# Designing a minibinder for Roseburia Prp

The target is the ribosomal processing cysteine protease Prp from an unclassified Roseburia, possibly a single domain of it. Its site is mostly helical, with a hydrophobic patch bordered by polar and charged side chains.

Target sequence: MLKVRVREEENLLEIKMEGHADYADAGKDIVCSACSILLFTLLEELQKQQATGKVKITVLEMEESGRCRMEITDWVKETEVVLETIFNGYKIIEKNFPKNISFVAKIGSCKKNKLI

Starting binder, 94 residues: GEKSVLEQIAEAVGNPSKLGEVLSRLAMEGVDVEELGYQKFAAALIVIASKSPEAKKAVEEAIAKAKDPKLRKAYRELKEAYRKLGHKLPDDNQ

Folding the sequences together gives this model.
């Protein structure tokens, strides 16, 4: 199972992706590939927004295994919009492939906001 | 020219930077984020399907098994818009 985990605190968002979708063999696993494409699309947009001061990527760890972890801070509304679109993408993949991907988001105890 | 939401997304398929810009702008203009999530997933599936005939078959078999009619609709419609722009998918005579 591929696990996508989002944790939000006051001024910190952590996104982790780890595990394997196990939908099909490597090279034919469209669930794993779709999840990776969503992640790379997010990274491209975050990097562009960081270049214009709209967000700060404080941690980016990309492993050969496909494990990924990132932390971001100081985001603005435009960043929140991109994140919501990506998170909805993962939720839709989970809805269609519930044995292959798990998407979980955790909000800090003092927050109930539009990201999560 | 005058472009639909679907045409704007189709132009950005395969270009992550442009796709991010288009989806962000559409969401800021009030397009529903769930709908844009479907379009983003469909765009990813078209990218995968463009790699080879085998990848296209895998994508379309997975969509046929999907229990979500919105996903099937989003993929079909975005694929047609992508083709209208002059792009081709493997084995496009089917």
């Amino acid at each position: 199972m591929l696990k996508v985990r989002v944790r939000e605190e006051e001024n910190l968002l952590e996104i982790k992706m780890e595990g394997h979708a196990d939908y099909a063999d490597a090279g034919k696993d469209i669930v794993c590939s779709a999840c990776s494409i969503l992640l790379f699309t997010l990274l491209e947009e975050l990097q562009k927004q960081q270049a214009t001061g709209k967000v700060k990527i404080t941690v980016l760890e990309m492993e050969e295994s496909g494990r990924c972890r990132m932390e971001i801070t100081d985001w603005v509304k435009e960043t929140e919009v991109v994140l919501e679109t990506i998170f909805n993408g993962y939720k839709i993949i989970e809805k269609n492939f519930p044995k292959n991907i798990s998407f979980v988001a955790k909000i800090g105890s003092c927050k109930k906001n539009k990201l999560i | 020219g005058e472009k639909s939401v679907l045409e704007q997304i189709a132009e950005a398929v395969g270009n992550p930077s442009k796709l991010g810009e288009v989806l962000s702008r559409l969401a800021m203009e009030g397009v529903d984020v769930e709908e844009l999530g479907y379009q983003k997933f469909a765009a990813a599936l078209i990218v995968i399907a463009s790699k080879s005939p085998e990848a296209k078959k895998a994508v379309e078999e997975a969509i046929a098994k999907a229990k979500d009619p919105k996903l099937r609709k989003a993929y079909r419609e975005l694929k047609e818009a992508y083709r209208k722009l002059g792009h081709k998918l493997p084995d496009d005579n089917q």

Every structure and outcome here is a computer prediction, not a measurement. Each trial mutates the best design so far, called the parent sequence, and is compared with it.

## Trial 1: L36N+L71V

Q: Binder L36 in helix 3 grazes target T85, and L71 in helix 5 rests on target N96. What does L36N+L71V do?

A: The variant ranks far worse, with no reliable placement on the target. Both mutations remove nonpolar bulk, but their effects cannot be separated.

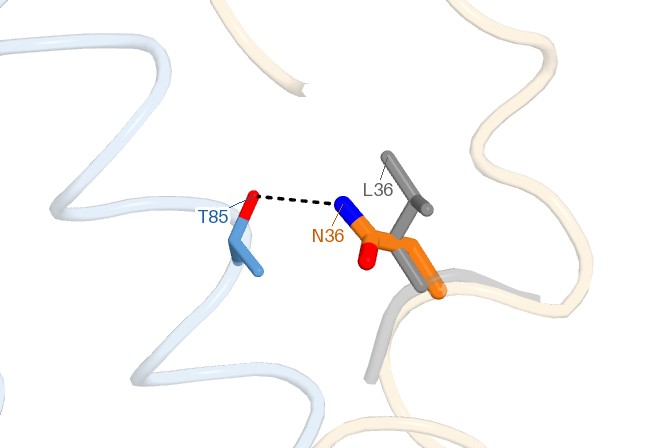
L36N beside target T85, with the old side chain gray, the new one orange and target residues blue. Each close-up shows one of several predicted models, with close polar atoms joined by dashes; the text counts only contacts that most of the models share.

## Trial 2: A27K

Q: Binder A27 in helix 2 sits against target V81. How does A27K fare?

A: It ranks far worse, and its position on the target is uncertain. A long, charged lysine probably fits poorly where a methyl group meets a hydrophobic valine.

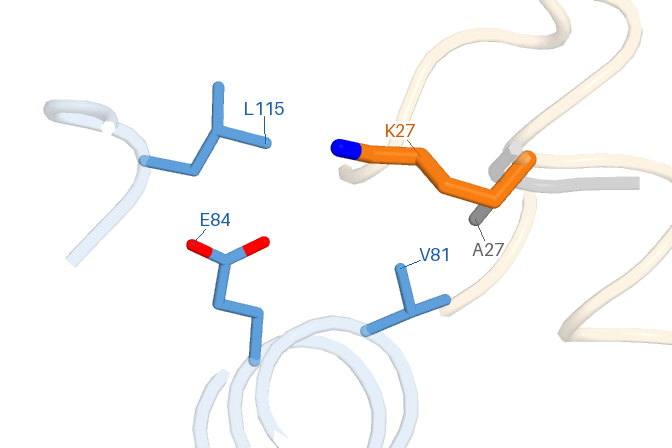
A27K with target V81, E84 and L115.

## Trial 3: E34V+A58F

Q: Binder E34 in helix 3 brushes target N88 and I92, while A58 in helix 4 skims target K28 and I30. What follows from E34V+A58F?

A: The pair ranks far worse and yields no dependable complex. Both side chains become more hydrophobic, but such faint original contacts do not explain the drop.

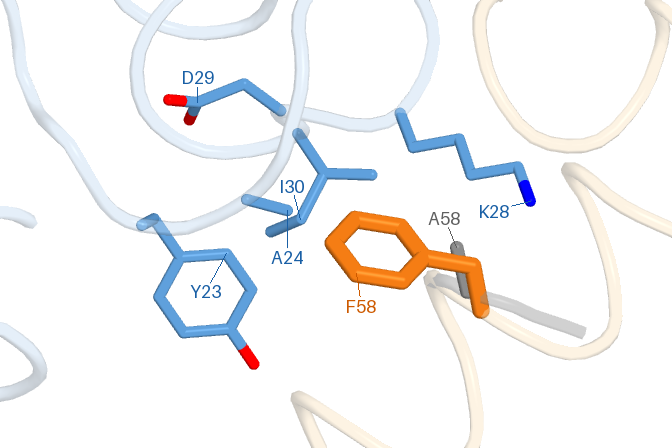
A58F overlaid on the parent's pose, near target K28, D29 and I30.

## Trial 4: V33S+E34S

Q: In binder helix 3, V33 lightly touches target E84 and N88, and E34 grazes target N88 and I92. What about V33S+E34S?

A: This ranks worse, with an uncertain binding mode. Adjacent serines may destabilize the helix, since serine is a relatively poor helix former.

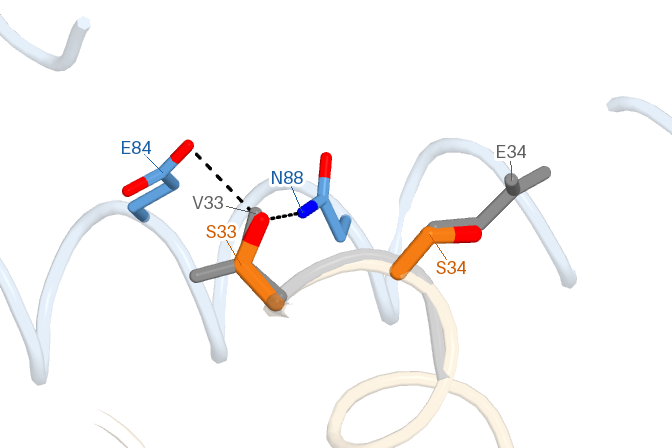
V33S+E34S near target E84 and N88.

## Trial 5: E21L+V33I

Q: Binder E21 in helix 2 forms a salt bridge with target K48, and V33 skims target E84 and N88. Where does E21L+V33I land?

A: It ranks far worse, and the model cannot place it with confidence. Leucine cannot form the salt bridge, a plausible cost, though V33I may contribute.

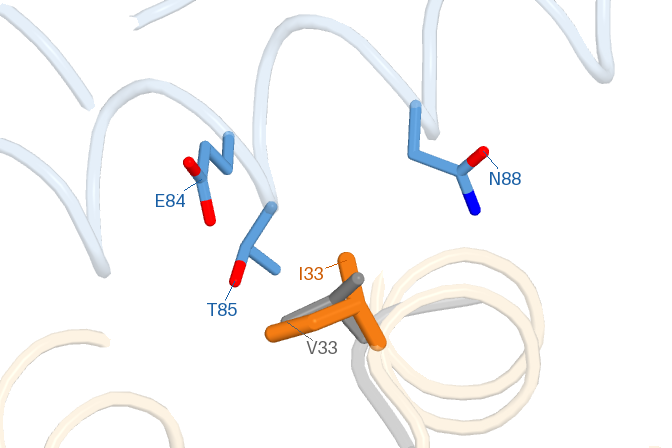
V33I with target E84, T85 and N88.

## Trial 6: A58V+D68Y

Q: Binder A58 grazes target K28 and I30. Loop residue D68 makes a salt bridge to target K95 and a hydrogen bond to target N96. What does A58V+D68Y bring?

A: The design ranks far worse, without a trustworthy pose. Tyrosine lacks the charge that pairs with K95, and branched valine is less suited to a helix than alanine. Either could matter.

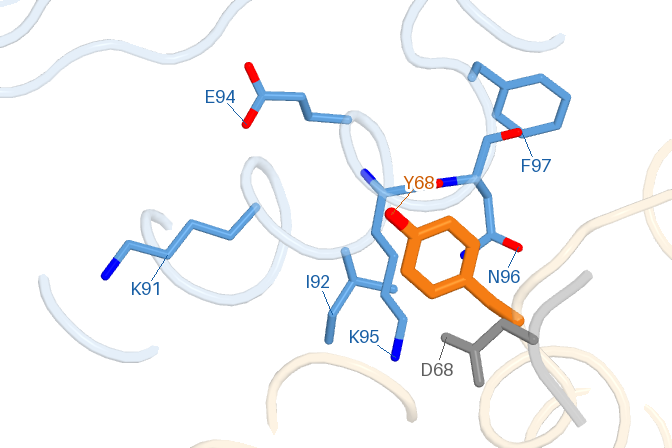
D68Y overlaid on the parent's pose, near target K95, N96 and F97.

## Trial 7: E21I+A44L

Q: Binder E21 pairs with target K48, and A44 in helix 3 nestles against target A34 and I37. How does E21I+A44L compare?

A: It ranks far worse, and no clear binding mode emerges. The salt bridge is again impossible, and leucine may also crowd a space that alanine fits.

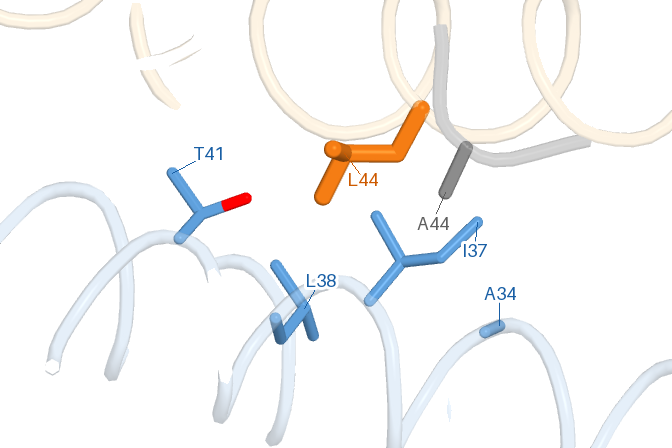
A44L with target A34, I37, L38 and T41.

## Trial 8: P16G+K67P

Q: Binder P16 in helix 2 leans on target E44, and loop residue K67 just reaches target N96. What happens with P16G+K67P?

A: The variant ranks better and becomes the parent sequence. P67 settles against target N96, while G16 only grazes target T41 and E44, and binder S17 loses its backbone hydrogen bond to target K48. Proline may steady the loop carrying D68, although neither mutation is tested alone.

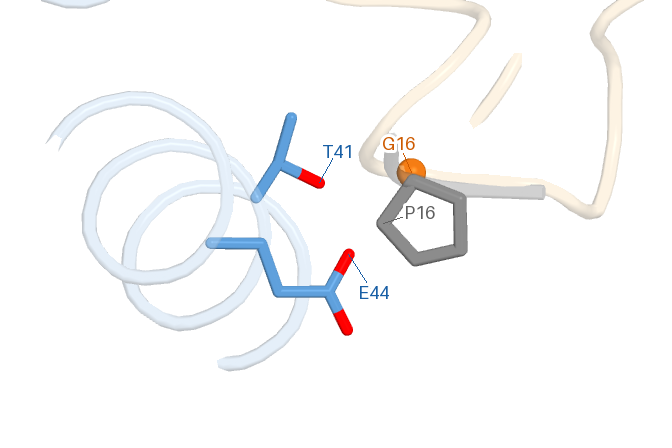
P16G near target T41 and E44.

## Trial 9: G20A+I48L

Q: Binder G20 in helix 2 skims target T41, E45 and V82. I48 in helix 3 fits against target I30, S33, A34 and I37. What is the effect of G20A+I48L?

A: These modest mutations rank far worse and leave the complex uncertain. An added methyl may crowd position 20, or leucine's different branching may spoil the fit at 48.

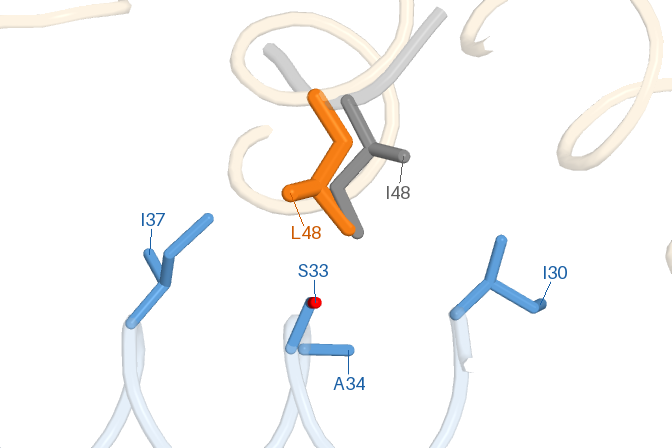
I48L with target I30, S33, A34 and I37.

## Trial 10: F41I+D68E

Q: Binder F41 in helix 3 lies against target A34, I92, I93 and F97, while D68 engages target K95 and N96. How does F41I+D68E do?

A: It ranks far worse, with no settled pose. Hydrophobicity and charge are preserved, so shape is the likely issue: isoleucine lacks the broad ring, and glutamate reaches farther than aspartate.

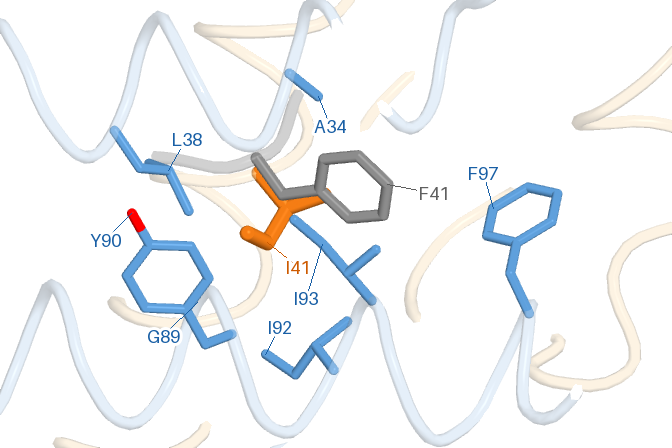
F41I overlaid on the parent's pose, among target A34, I92, I93 and F97.

## Trial 11: A55M

Q: Binder A55 in helix 4 has no consistent contact with the target. What does A55M change?

A: This mutation ranks better and is carried forward. M55 reaches target K28, probably because its long, flexible side chain can lie along the lysine's hydrocarbon stem.

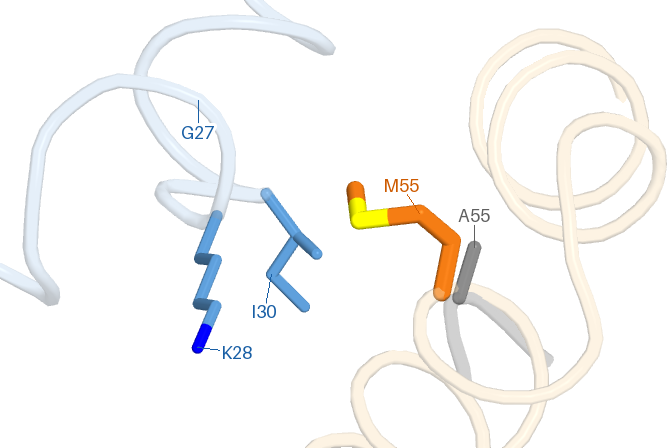
A55M near target G27, K28 and I30.

## Trial 12: Y38W+P67Y

Q: Binder Y38 in helix 3 contacts target I92, and P67 meets target N96. What comes of Y38W+P67Y?

A: The result ranks far worse, and its placement is unreliable. Tryptophan may be too bulky, or the loop may need proline's rigidity.

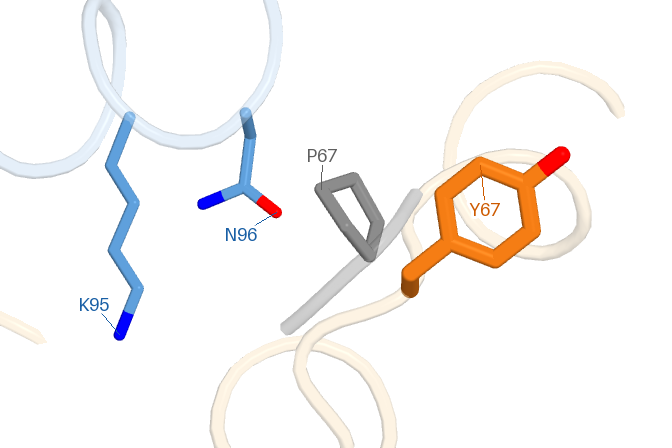
P67Y overlaid on the parent's pose, beside target K95 and N96.

## Trial 13: S24T+A58R

Q: Binder S24 in helix 2 sits against target E45, and A58 brushes target I30. How does S24T+A58R perform?

A: It ranks better, giving a new parent sequence. T24 hydrogen-bonds to target E45 and contacts target E78 and V82, so its hydroxyl and methyl both appear useful. R58 lies against target K28 despite their like charges, and binder E54 gains a salt bridge to that lysine. Either mutation could account for the gain.

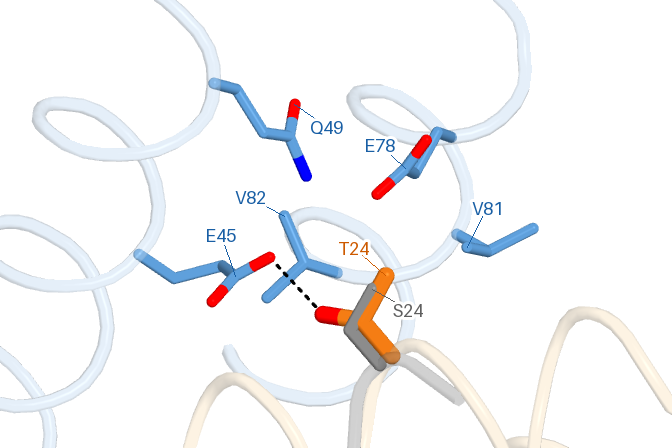
S24T with target E45, E78, V81 and V82.

## Trial 14: G16P+K40A

Q: Binder G16 has no steady target contact. K40 in helix 3 presses against target L38, T41 and I86 and hydrogen-bonds to T41. What does G16P+K40A do?

A: The pair ranks far better and is kept. A40 merely grazes target L38, and the restored P16 skims target F40, T41 and E44. Binder S17 now meets target E44, and V33 gains a backbone hydrogen bond to target N88. Removing a charge from largely hydrophobic surroundings may outweigh the lost contacts, though proline may also help.

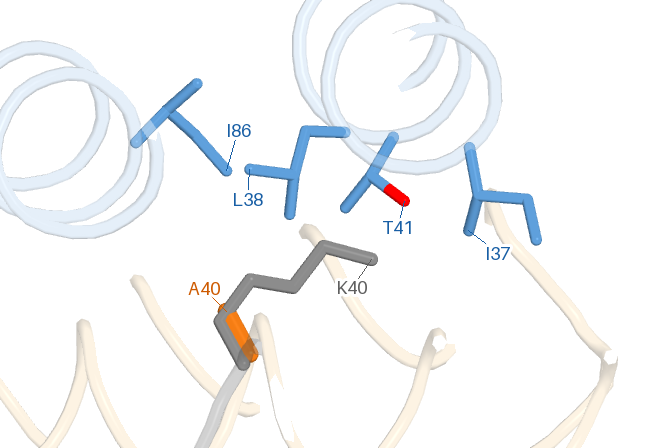
K40A with target I37, L38, T41 and I86.

## Trial 15: L36D+F41W

Q: Binder L36 grazes target T85, and F41 rests on target A34, I92 and I93. What about L36D+F41W?

A: This design ranks worse. D36 sits against target T85, and W41 adds target F97 to its neighbours, but binder D68 loses its packing against target N96. The larger ring may nudge the loop, or aspartate may suit position 36 poorly.

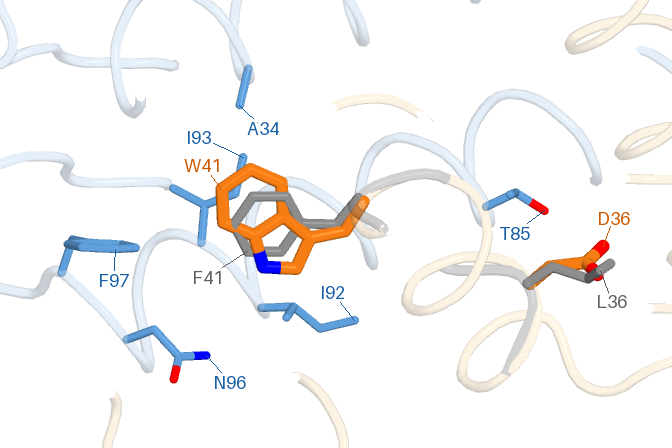
L36D+F41W with target A34, T85, I92, I93 and F97.

## Trial 16: M28S+Y38E

Q: Binder M28 in helix 2 spans target K77, E78 and V81, and Y38 touches target I92. Where does M28S+Y38E rank?

A: It ranks about the same, so the parent sequence stays. S28 only brushes target V81, while E38 still meets target I92. Binder V33 loses its hydrogen bond to target N88, and D68 its hydrogen bond and packing with target N96. The contacts do not explain why these losses cost so little.

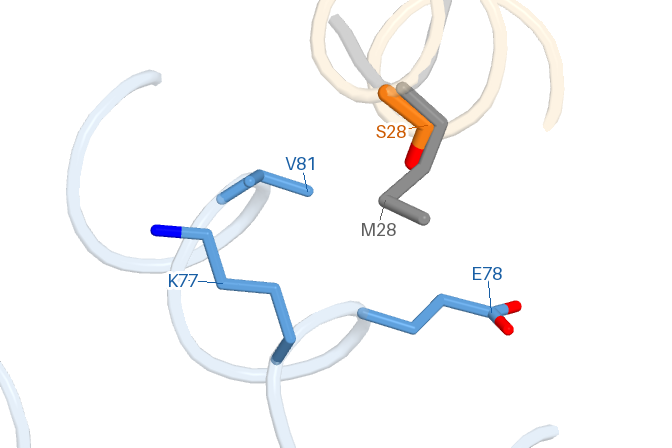
M28S with target K77, E78 and V81.

## Trial 17: R58A+K65E

Q: In binder helix 4, R58 lies against the like-charged target K28, and K65 has no steady target contact. What follows from R58A+K65E?

A: The ranking hardly moves, and the mutations are not kept. A58 grazes target I30, and E65 likewise makes no lasting contact. Lost packing may offset relieved repulsion. This suggests, without proving it, that S24T mattered more in trial 13.

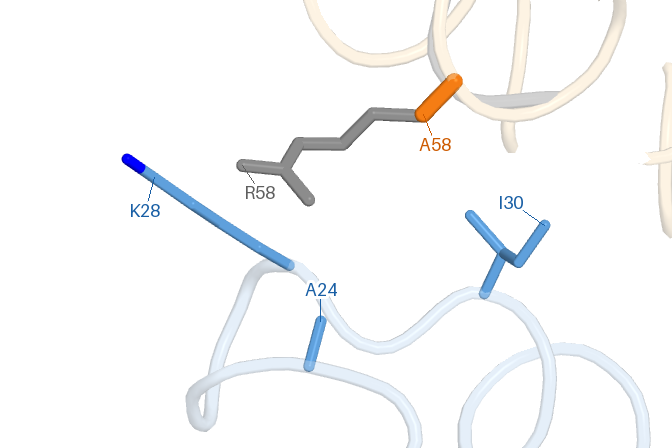
R58A near target A24, K28 and I30.

## Trial 18: E34F+L71S

Q: Binder E34 skims target N88 and I92, and L71 rests on target N96. How does E34F+L71S fare?

A: It ranks level with the parent sequence, which stays. F34 lies against target N88, and S71 hydrogen-bonds to target N96. Binder D68 loses its side-chain hold on N96, and F41 its contact with target A34. Gains and losses may cancel.

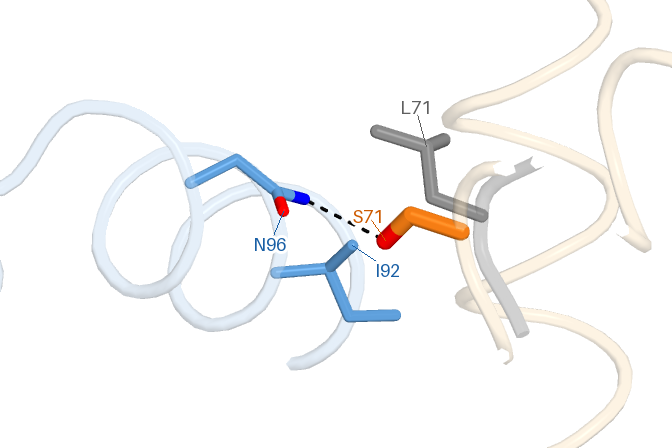
L71S near target I92 and N96.

## Trial 19: S17A+L19A

Q: In binder helix 2, S17 touches target E44 and hydrogen-bonds to target K48 through both backbone and side chain. L19 contacts target T41. What does S17A+L19A do?

A: The ranking is essentially unchanged, and the parent sequence remains. A17 keeps the E44 contact and the backbone bond, while A19 only grazes T41. Neither original side chain seems essential.

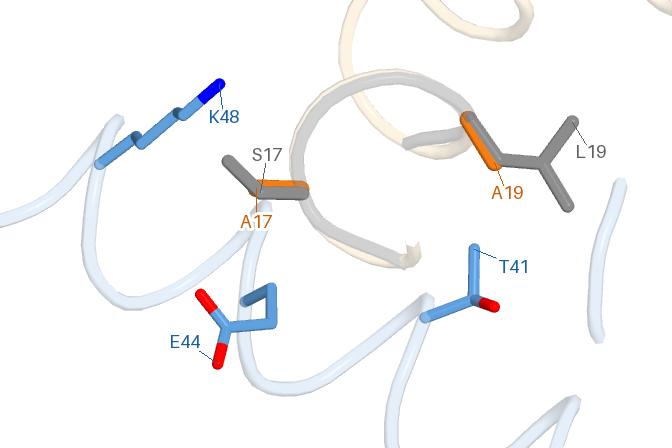
S17A+L19A with target T41, E44 and K48.

## The resulting design

The best design comes from trial 14. It differs from the start by S24T+K40A+A55M+A58R+K67P, ranks far better, and has a confidently predicted interface.

Final binder: GEKSVLEQIAEAVGNPSKLGEVLTRLAMEGVDVEELGYQAFAAALIVIASKSPEMKKRVEEAIAKAPDPKLRKAYRELKEAYRKLGHKLPDDNQ

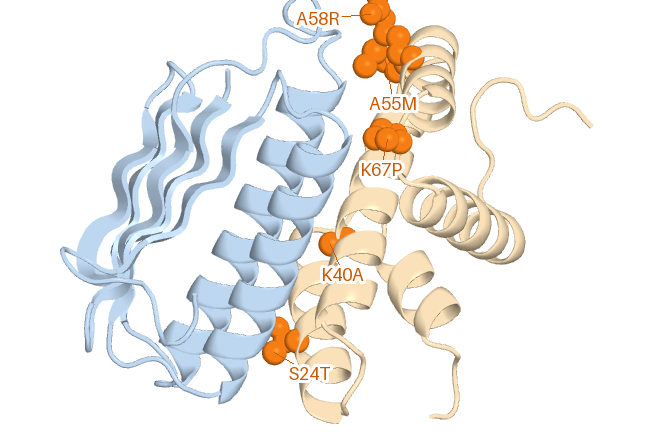
The final complex, with the target pale blue, the binder pale orange and side chains that differ from the start as orange spheres.

## What this target wants from a binder

The predictions favor a close hydrophobic fit from binder helix 3: phenylalanine at 41 against target A34, I92 and I93, alanine at 44, and isoleucine at 48 against target I30 and I37. Binder position 40 appears to prefer alanine to lysine.

Around this core, they favor binder E21 paired with target K48, T24 bonded to target E45, and a small A27 against target V81. Binder M55 reaches target K28, while P67 and D68 hold a loop against target K95 and N96. Binder positions 17, 19, 28 and 65 look more forgiving.

The predictions argue against lysine at binder position 27. They also caution against removing the charge at 21, replacing the aspartate at 68, or reshaping 41, 44 and 48, even conservatively. Only A27K and A55M are tested alone, so the other preferences are inferred from paired mutations.